User: The target is the very short patch repair endonuclease from Rubripirellula obstinata: MASVTAKDTKPELVVRKLVHRLGYRYRLHVADLPGKPDLVFKRLRLVIFVNGCFWHQHRGCRKSKLPTMNRSFWTEKLFRNKQRDKQNKRRLTSLGWTYLVIWECETRRIDRLTEKLSRFLTEQEQHAEETNRH

The starting design is a 66-residue minibinder: SRARYERMSREELIAEAERLGREIIEITGGSAEEFENFVDFMRQLDNADLVELLVRLERELAQVRQ

Folding the sequences together gives this model.
């Protein structure tokens, strides 16, 4: 199993490392799920998106500031991305999946991110146990 | 023109966008930081988006030259 540090890796790889350390197994490259989620937990019917703050327009984030040169181009491009994200999330929910969004900027605060992932995954595991499904 | 850009390689598209963007910054007095930020994000676009950006940069350049 490859070991990856937060300082040397893309945000997606940081999240993968933390999820693995927490003891959860996931799949990559699950074809045909809306939005091509970065991590897929089939047993839990759960996905995680790791979103770049600029390209997915993280509200209130310094990294989501639009370039000033040719602002209309960027506004239109990023609006289409935001609409596509909304549509993909609706499609996932209609297929019975739960999703979590982790932002690029959150991957710089490893302790806080680990706690967020742990709480979320533990909650989803408990829901699966309460349904008494195998 | 769009037709011309559609025949260019990715490397040519990026170089042309940088050239047009630099000229706009020089005319408008924009900062080196603004230019570097623009280059950073435009290099992440696919070719179709680069063509669209180039068409719009041509219009912006024409406007700032008035």
């Amino acid at each position: 199993m490859a070991s990856v540090t937060a300082k040397d890796t893309k945000p997606e790889l940081v999240v993968r490392k933390l999820v693995h350390r927490l003891g959860y197994r996931y799949r990559l490259h699950v074809a045909d799920l809306p939005g091509k989620p970065d991590l897929v937990f089939k047993r839990l019917r759960l996905v995680i998106f790791v979103n770049g703050c600029f390209w997915h327009q993280h509200r209130g984030c310094r990294k989501s500031k639009l370039p000033t040169m040719n602002r209309s181009f960027w506004t239109e491009k990023l609006f289409r991305n935001k609409q596509r994200d909304k549509q993909n999330k609706r499609r996932l929910t209609s297929l019975g999946w739960t999703y979590l969004v982790i932002w690029e900027c959150e991957t710089r605060r490893i302790d806080r991110l680990t706690e967020k992932l742990s709480r979320f995954l533990t909650e989803q595991e408990q829901h699966a146990e309460e349904t008494n499904r195998h | 023109s769009r037709a011309r850009y559609e025949r260019m390689s990715r490397e040519e598209l990026i170089a042309e966008a940088e050239r047009l963007g630099r000229e706009i910054i020089e005319i408008t007095g924009g900062s080196a930081e603004e230019f570097e930020n623009f280059v950073d994000f435009m290099r992440q676009l696919d070719n179709a988006d680069l063509v669209e950006l180039l068409v719009r940069l041509e219009r912006e350049l024409a406007q700032v030259r008035q």

How does it sit on the target?

Model: Mainly through helices 3 and 4. Binder F38, F41, M42, Q44 and the loop residue L45 cover a hydrophobic patch formed by target F54, W55, M69, F73 and W74. Binder I25 and L57 also meet target M69. Among the polar contacts, binder E34 and E60 hydrogen-bond to target T68 and N70, while binder D49 and R56 form salt bridges with target K77 and E76. All structures and binding changes here are computed predictions, not measurements.

User: True or false: F41→A/E60→Y would cost the binder some binding.

Model: True, binding is predicted to fall. F41, on helix 3, lies against target F54, W55 and W74, and E60, on helix 4, hydrogen-bonds to target N70. The mutant cannot be placed reliably, and either the lost ring or the altered polar contact could be responsible. The starting design remains the reference, the best so far and the basis for the next mutant.

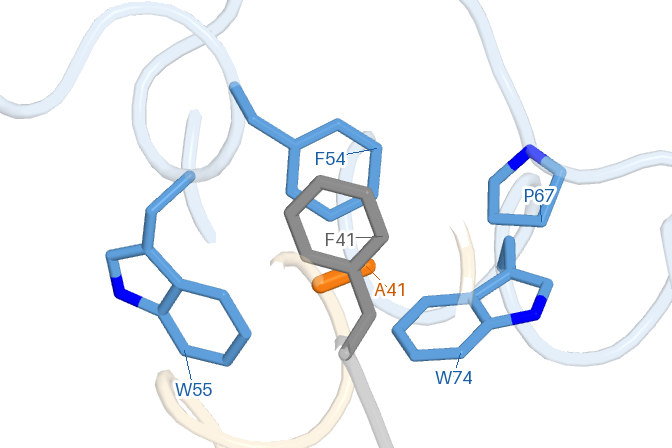
F41→A near target F54, W55, P67 and W74, with the old side chain gray, the new one orange and target residues blue. The close-ups each come from a single predicted structure, whose polar contacts are dashed; a bond that most other predictions lack is treated as absent in the text.

User: Would E60→Q likely compromise the binder's hold?

Model: Unlikely; the hold is predicted to tighten. Glutamine keeps a hydrogen bond to target N70, though the one to its backbone goes. The contacts don't explain the gain, but a neutral amide may be cheaper to shield from water than a carboxylate. This mutant becomes the reference.

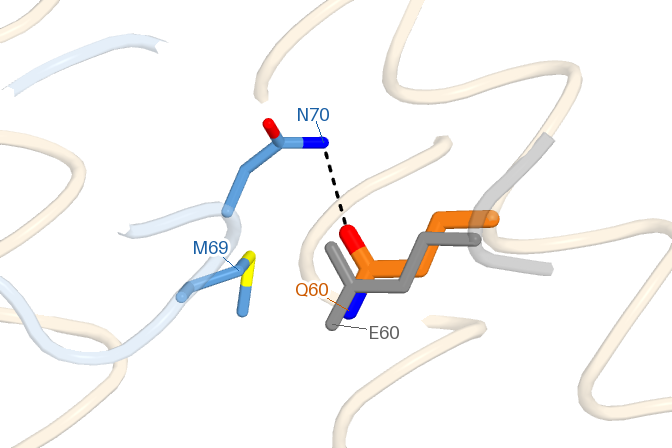
E60→Q beside target M69 and N70.

User: Does E34→V/E52→I outperform the reference at binding?

Model: No, it is predicted to underperform badly. On helix 3, valine cannot make E34's hydrogen bond and only grazes target T68 and M69. On helix 4, isoleucine rests on target F73 as E52 does. Binder F41 also loses target W55. The missing hydrogen bond is a plausible cause, though the two replacements aren't separated.

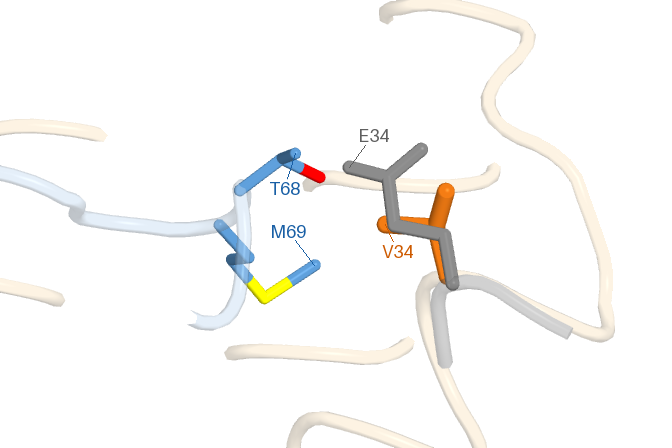
E34→V beside target T68 and M69.

User: Is binding preserved in F41→Y/Q60→R?

Model: No, predicted binding is reduced. Tyrosine keeps F41's aromatic partners and adds target P67, but arginine hardly reaches target N70, where glutamine makes a hydrogen bond. Losing that bond may matter, as may bringing a hydroxyl into a hydrophobic patch.

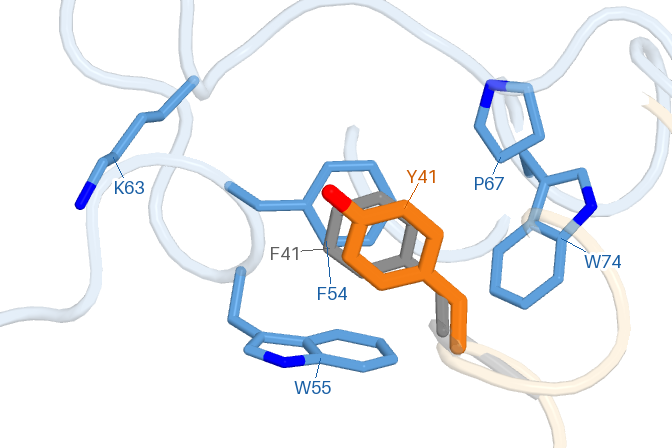
F41→Y with target F54, W55, K63, P67 and W74.

User: Compare E34→F with the reference: which binds more tightly?

Model: The reference, by a wide predicted margin. E34 touches and hydrogen-bonds to target T68, whereas the mutant has no dependable placement. A bulky nonpolar ring cannot supply that bond, which suggests a polar side chain suits this spot.

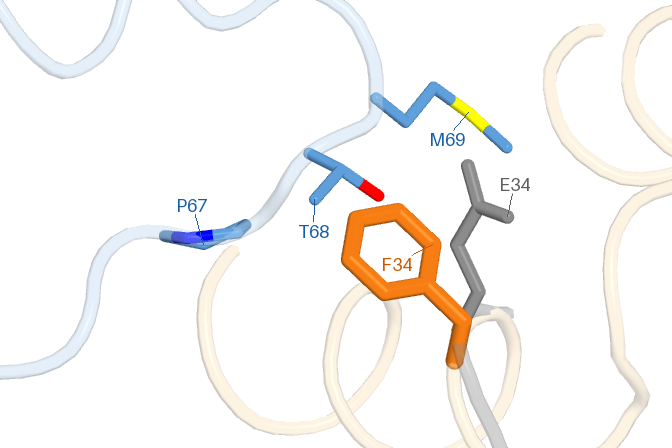
E34→F overlaid on the reference pose, near target P67, T68 and M69.

User: True or false: R56→L would cost some binding.

Model: True, and the predicted loss is large. On helix 4, R56 lies along target F73 and pairs its charge with target E76. Leucine is shorter and uncharged, so it probably cannot do both jobs, although how this mutant sits is uncertain.

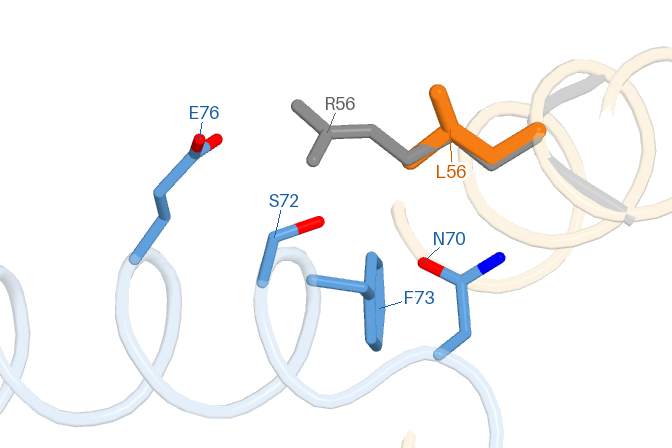
R56→L overlaid on the reference pose, near target N70, S72, F73 and E76.

User: Would F38→L likely compromise the hold?

Model: Yes, severely, according to the prediction. F38, on helix 3, contacts target M69 and W74, and sulfur and indole groups are both good partners for an aromatic ring. Leucine may fit this space poorly despite being hydrophobic, but there is no trustworthy pose to show it.

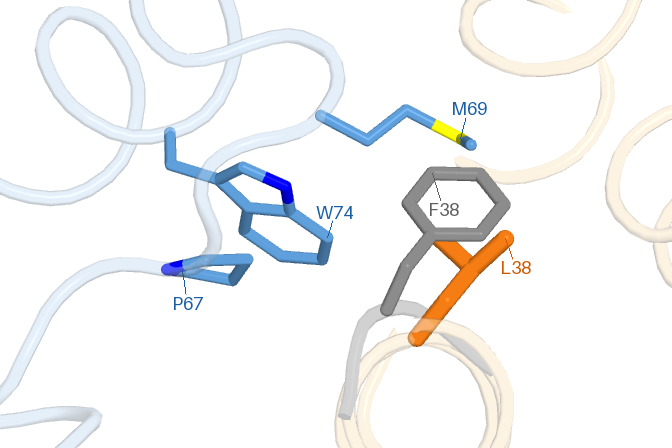
F38→L near target P67, M69 and W74.

User: Does M42→E outperform the reference?

Model: No, its expected binding is far weaker. In the reference, M42 on helix 3 only brushes target W74, so lost contact explains little. The mutant's placement is unresolved; the likelier problem is a charge introduced beside the hydrophobic patch.

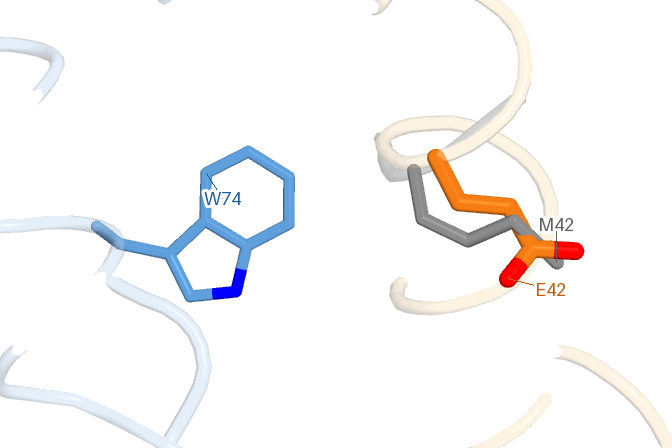
M42→E beside target W74.

User: Is binding preserved in F41→L/E52→M?

Model: Preserved and improved, in the prediction. Leucine keeps target F54 and W74 and exchanges W55 for P67, while methionine touches target F73 more lightly than E52 does. Position 41 evidently need not be aromatic, though neither replacement can be credited alone. Both join Q60 in the new reference.

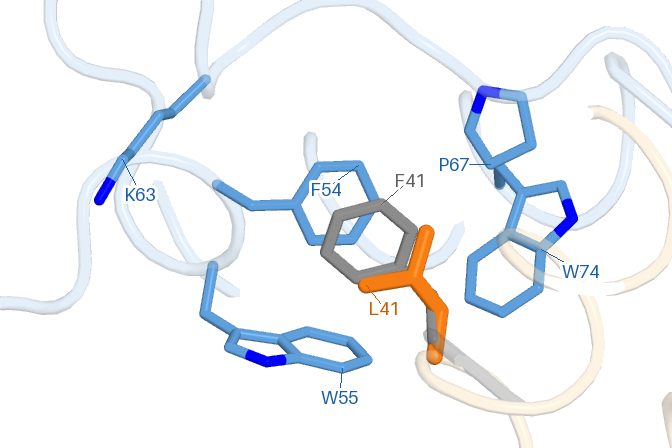
F41→L with target F54, W55, K63, P67 and W74.

User: Which binds more tightly, L45→D or the reference?

Model: The reference is predicted to, by far. From the loop between helices 3 and 4, L45 nestles among target W55, F73 and W74. The mutant finds no convincing arrangement, probably because aspartate offers less nonpolar surface and its charge is costly to bury.

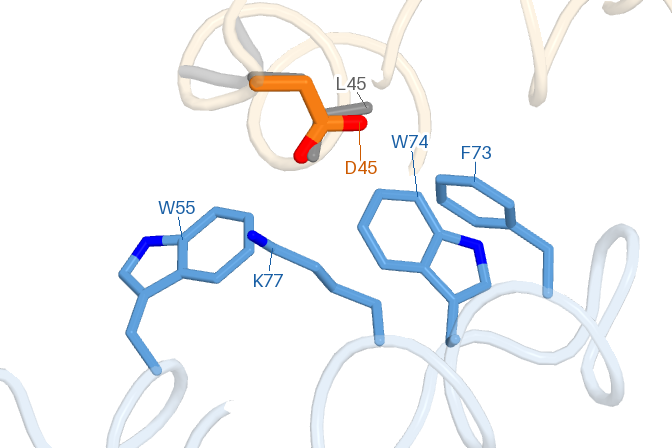
L45→D overlaid on the reference pose, near target W55, F73, W74 and K77.

User: True or false: N37→S/L45→E would cost some binding.

Model: True, much of the modelled binding is lost. N37, on helix 3, only skims target P67, whereas L45 sits among aromatic rings. The new contacts are uncertain, but the similar result with aspartate points to the charge at 45.

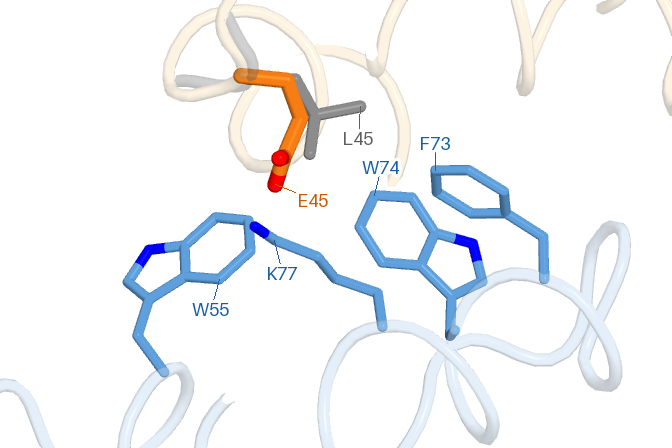
L45→E overlaid on the reference pose, near target W55, F73, W74 and K77.

User: Would N37→I likely compromise the hold?

Model: Unlikely; the predicted hold stays about the same. Asparagine's contact with target P67 is marginal, and isoleucine makes no lasting contact, so little seems to be at stake. The reference keeps N37.

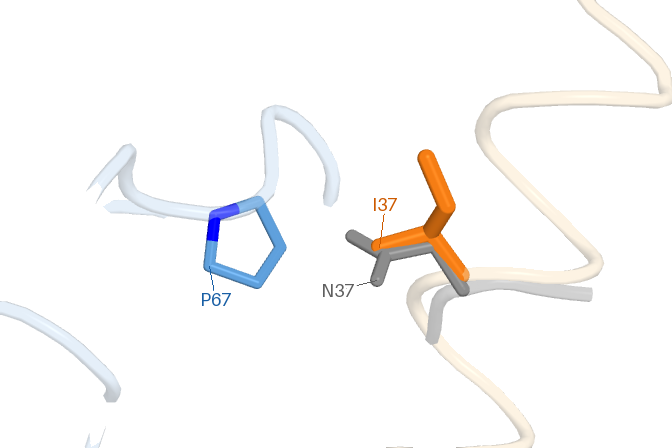
N37→I beside target P67.

User: Does I25→H/F38→V outperform the reference?

Model: Yes, it is predicted to bind better. On helix 2, histidine largely gives up I25's contact with target M69. Valine meets target P67 instead of F38's partners, M69 and W74. Elsewhere, binder F35 gains target M69 and binder L41 gains target W55, while binder M42 loses target W74.

This repacking may explain why valine is accommodated here when leucine alone fares poorly in an earlier reference, but the replacements' separate effects are unknown. Both carry forward into the new reference.

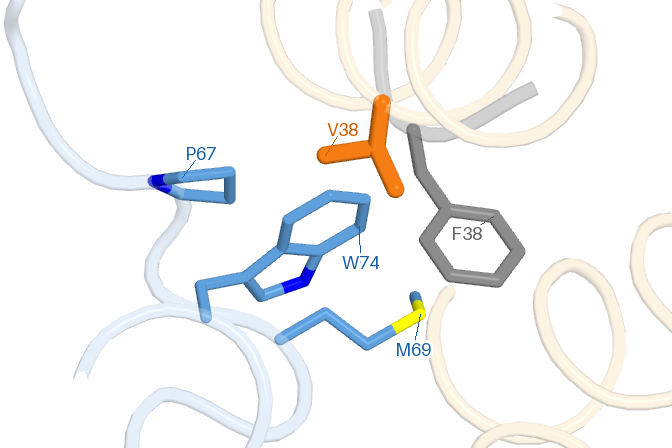
F38→V near target P67, M69 and W74.

User: Is binding preserved in V39→I?

Model: Yes, computed binding is essentially preserved. Neither side chain at this helix 3 position keeps in touch with the target, so the extra carbon probably leaves the interface alone. The reference is unchanged.

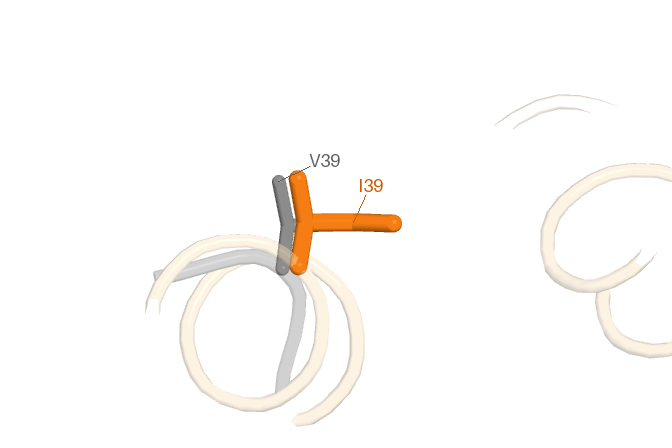
V39→I, with no target residue close enough to draw.

User: Compare L41→A with the reference: which binds more tightly?

Model: The reference, with a large predicted advantage. Alanine still meets target F54, W55 and W74 but loses P67. A lone methyl probably underfills the space that leucine occupies, even with most of the same neighbors.

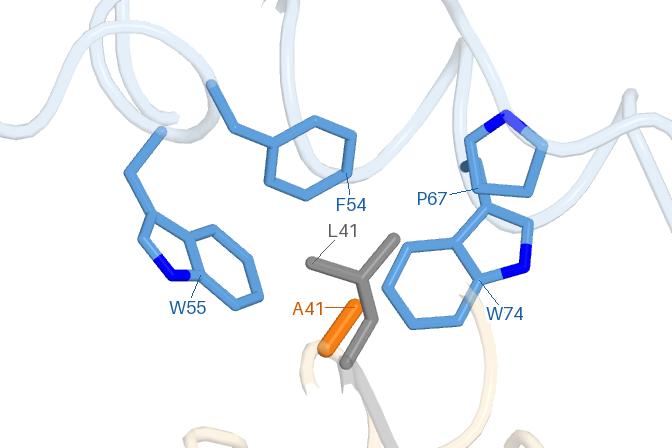
L41→A among target F54, W55, P67 and W74.

User: True or false: H25→M/L41→M would cost some binding.

Model: True, predicted binding drops. M41 keeps leucine's partners, but M25 loses histidine's faint contact with target M69, and binder I24 also parts from that residue. Thinner coverage of M69 or methionine's greater flexibility at 41 could account for it.

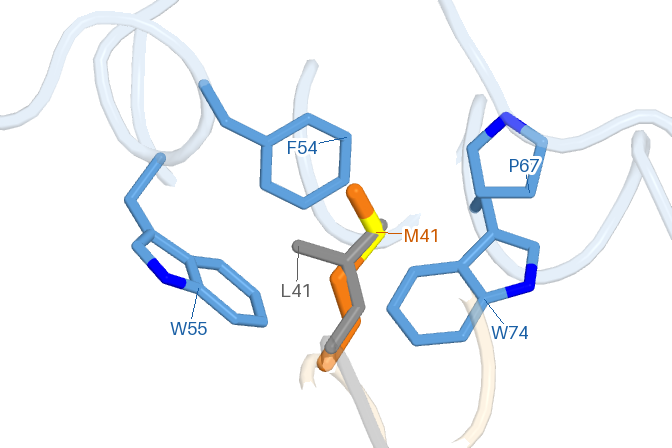
L41→M among target F54, W55, P67 and W74.

User: Would M52→I/Q60→M likely compromise the hold?

Model: Yes, the hold is expected to loosen. In this reference M52 rests on target F73, and isoleucine does likewise. Methionine at 60 lies against target M69 and N70 but lacks glutamine's hydrogen bonds to N70 and its backbone. The added nonpolar contact may not repay that loss.

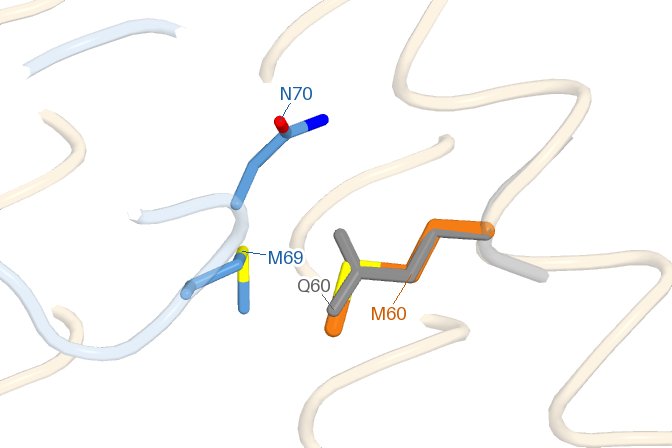
Q60→M beside target M69 and N70.

User: Does L41→I/L45→F outperform the reference?

Model: No, it falls far short in predicted binding. Together the leucines cover target F54, W55, P67, F73 and W74, while the mutant has no clear binding position. Both replacements are hydrophobic, so shape is the suspect: isoleucine branches nearer the backbone, and phenylalanine is bulkier.

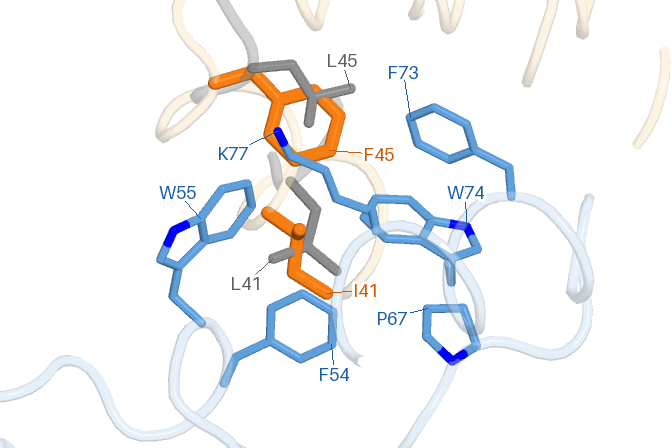
L41→I/L45→F with target F54, W55, P67, F73, W74 and K77.

User: Is binding preserved in D49→E/L57→M?

Model: No, modelled binding is reduced. On helix 4, glutamate keeps the salt bridge to target K77, while methionine trades L57's packing against target M69 for glancing contacts with M69 and N70. Binder L53 gains target N70, but binder R56 loses its backbone hydrogen bond there and Q60 its packing. Binder L41 also loses target P67. The longer side chains may nudge the interface out of register.

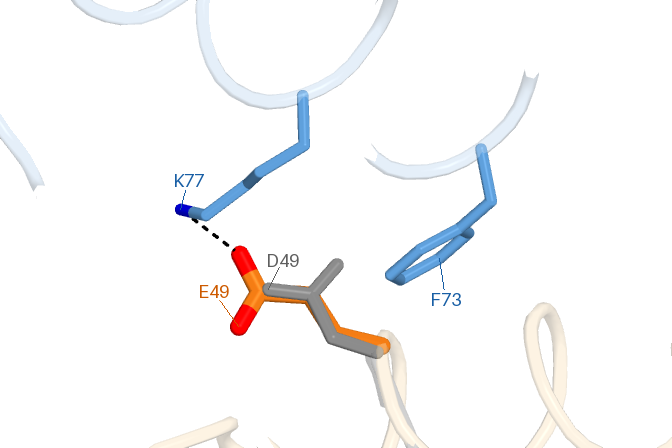
D49→E near target F73 and K77.

User: Which design is best overall?

Model: The one carrying I25→H/F38→V/F41→L/E52→M/E60→Q, which has a confidently modelled interface and is predicted to bind far better than the start: SRARYERMSREELIAEAERLGREIHEITGGSAEEFENVVDLMRQLDNADLVMLLVRLERQLAQVRQ

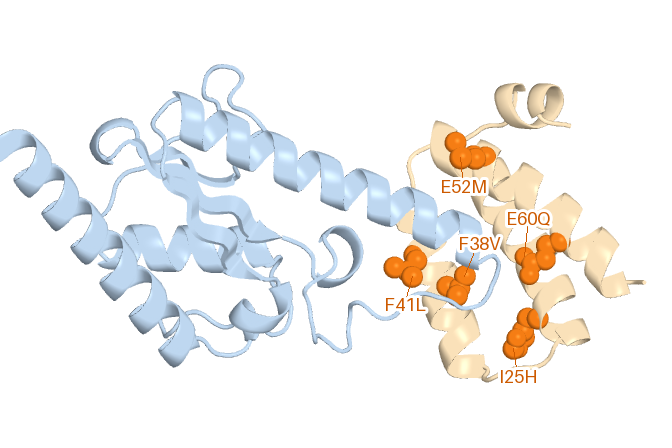
The whole final complex, with the target pale blue, the binder pale orange and side chains that differ from the start as orange spheres.

User: What does this target want from a binder?

Model: The predictions favor closely fitted hydrophobic side chains on its aromatic patch, especially leucines at binder positions 41 and 45. Around them, binder I24, F35 and L57 cover target M69, binder V38 meets target P67, and binder M52 and L53 rest on target F73. V38 is supported only alongside H25.

For polar partners, they favor a neutral amide at 60 for target N70 and arginine at 56 for target E76 and F73. The best design also retains binder D49 for target K77, Q44 for target W55, and glutamate at 34. Binder positions 37 and 39 tolerate isoleucine without benefit.

They argue against acidic side chains at 42 or 45, alanine at 41 and nonpolar replacements at 34, 56 or 60, and against assuming that one hydrophobic side chain can stand in for another.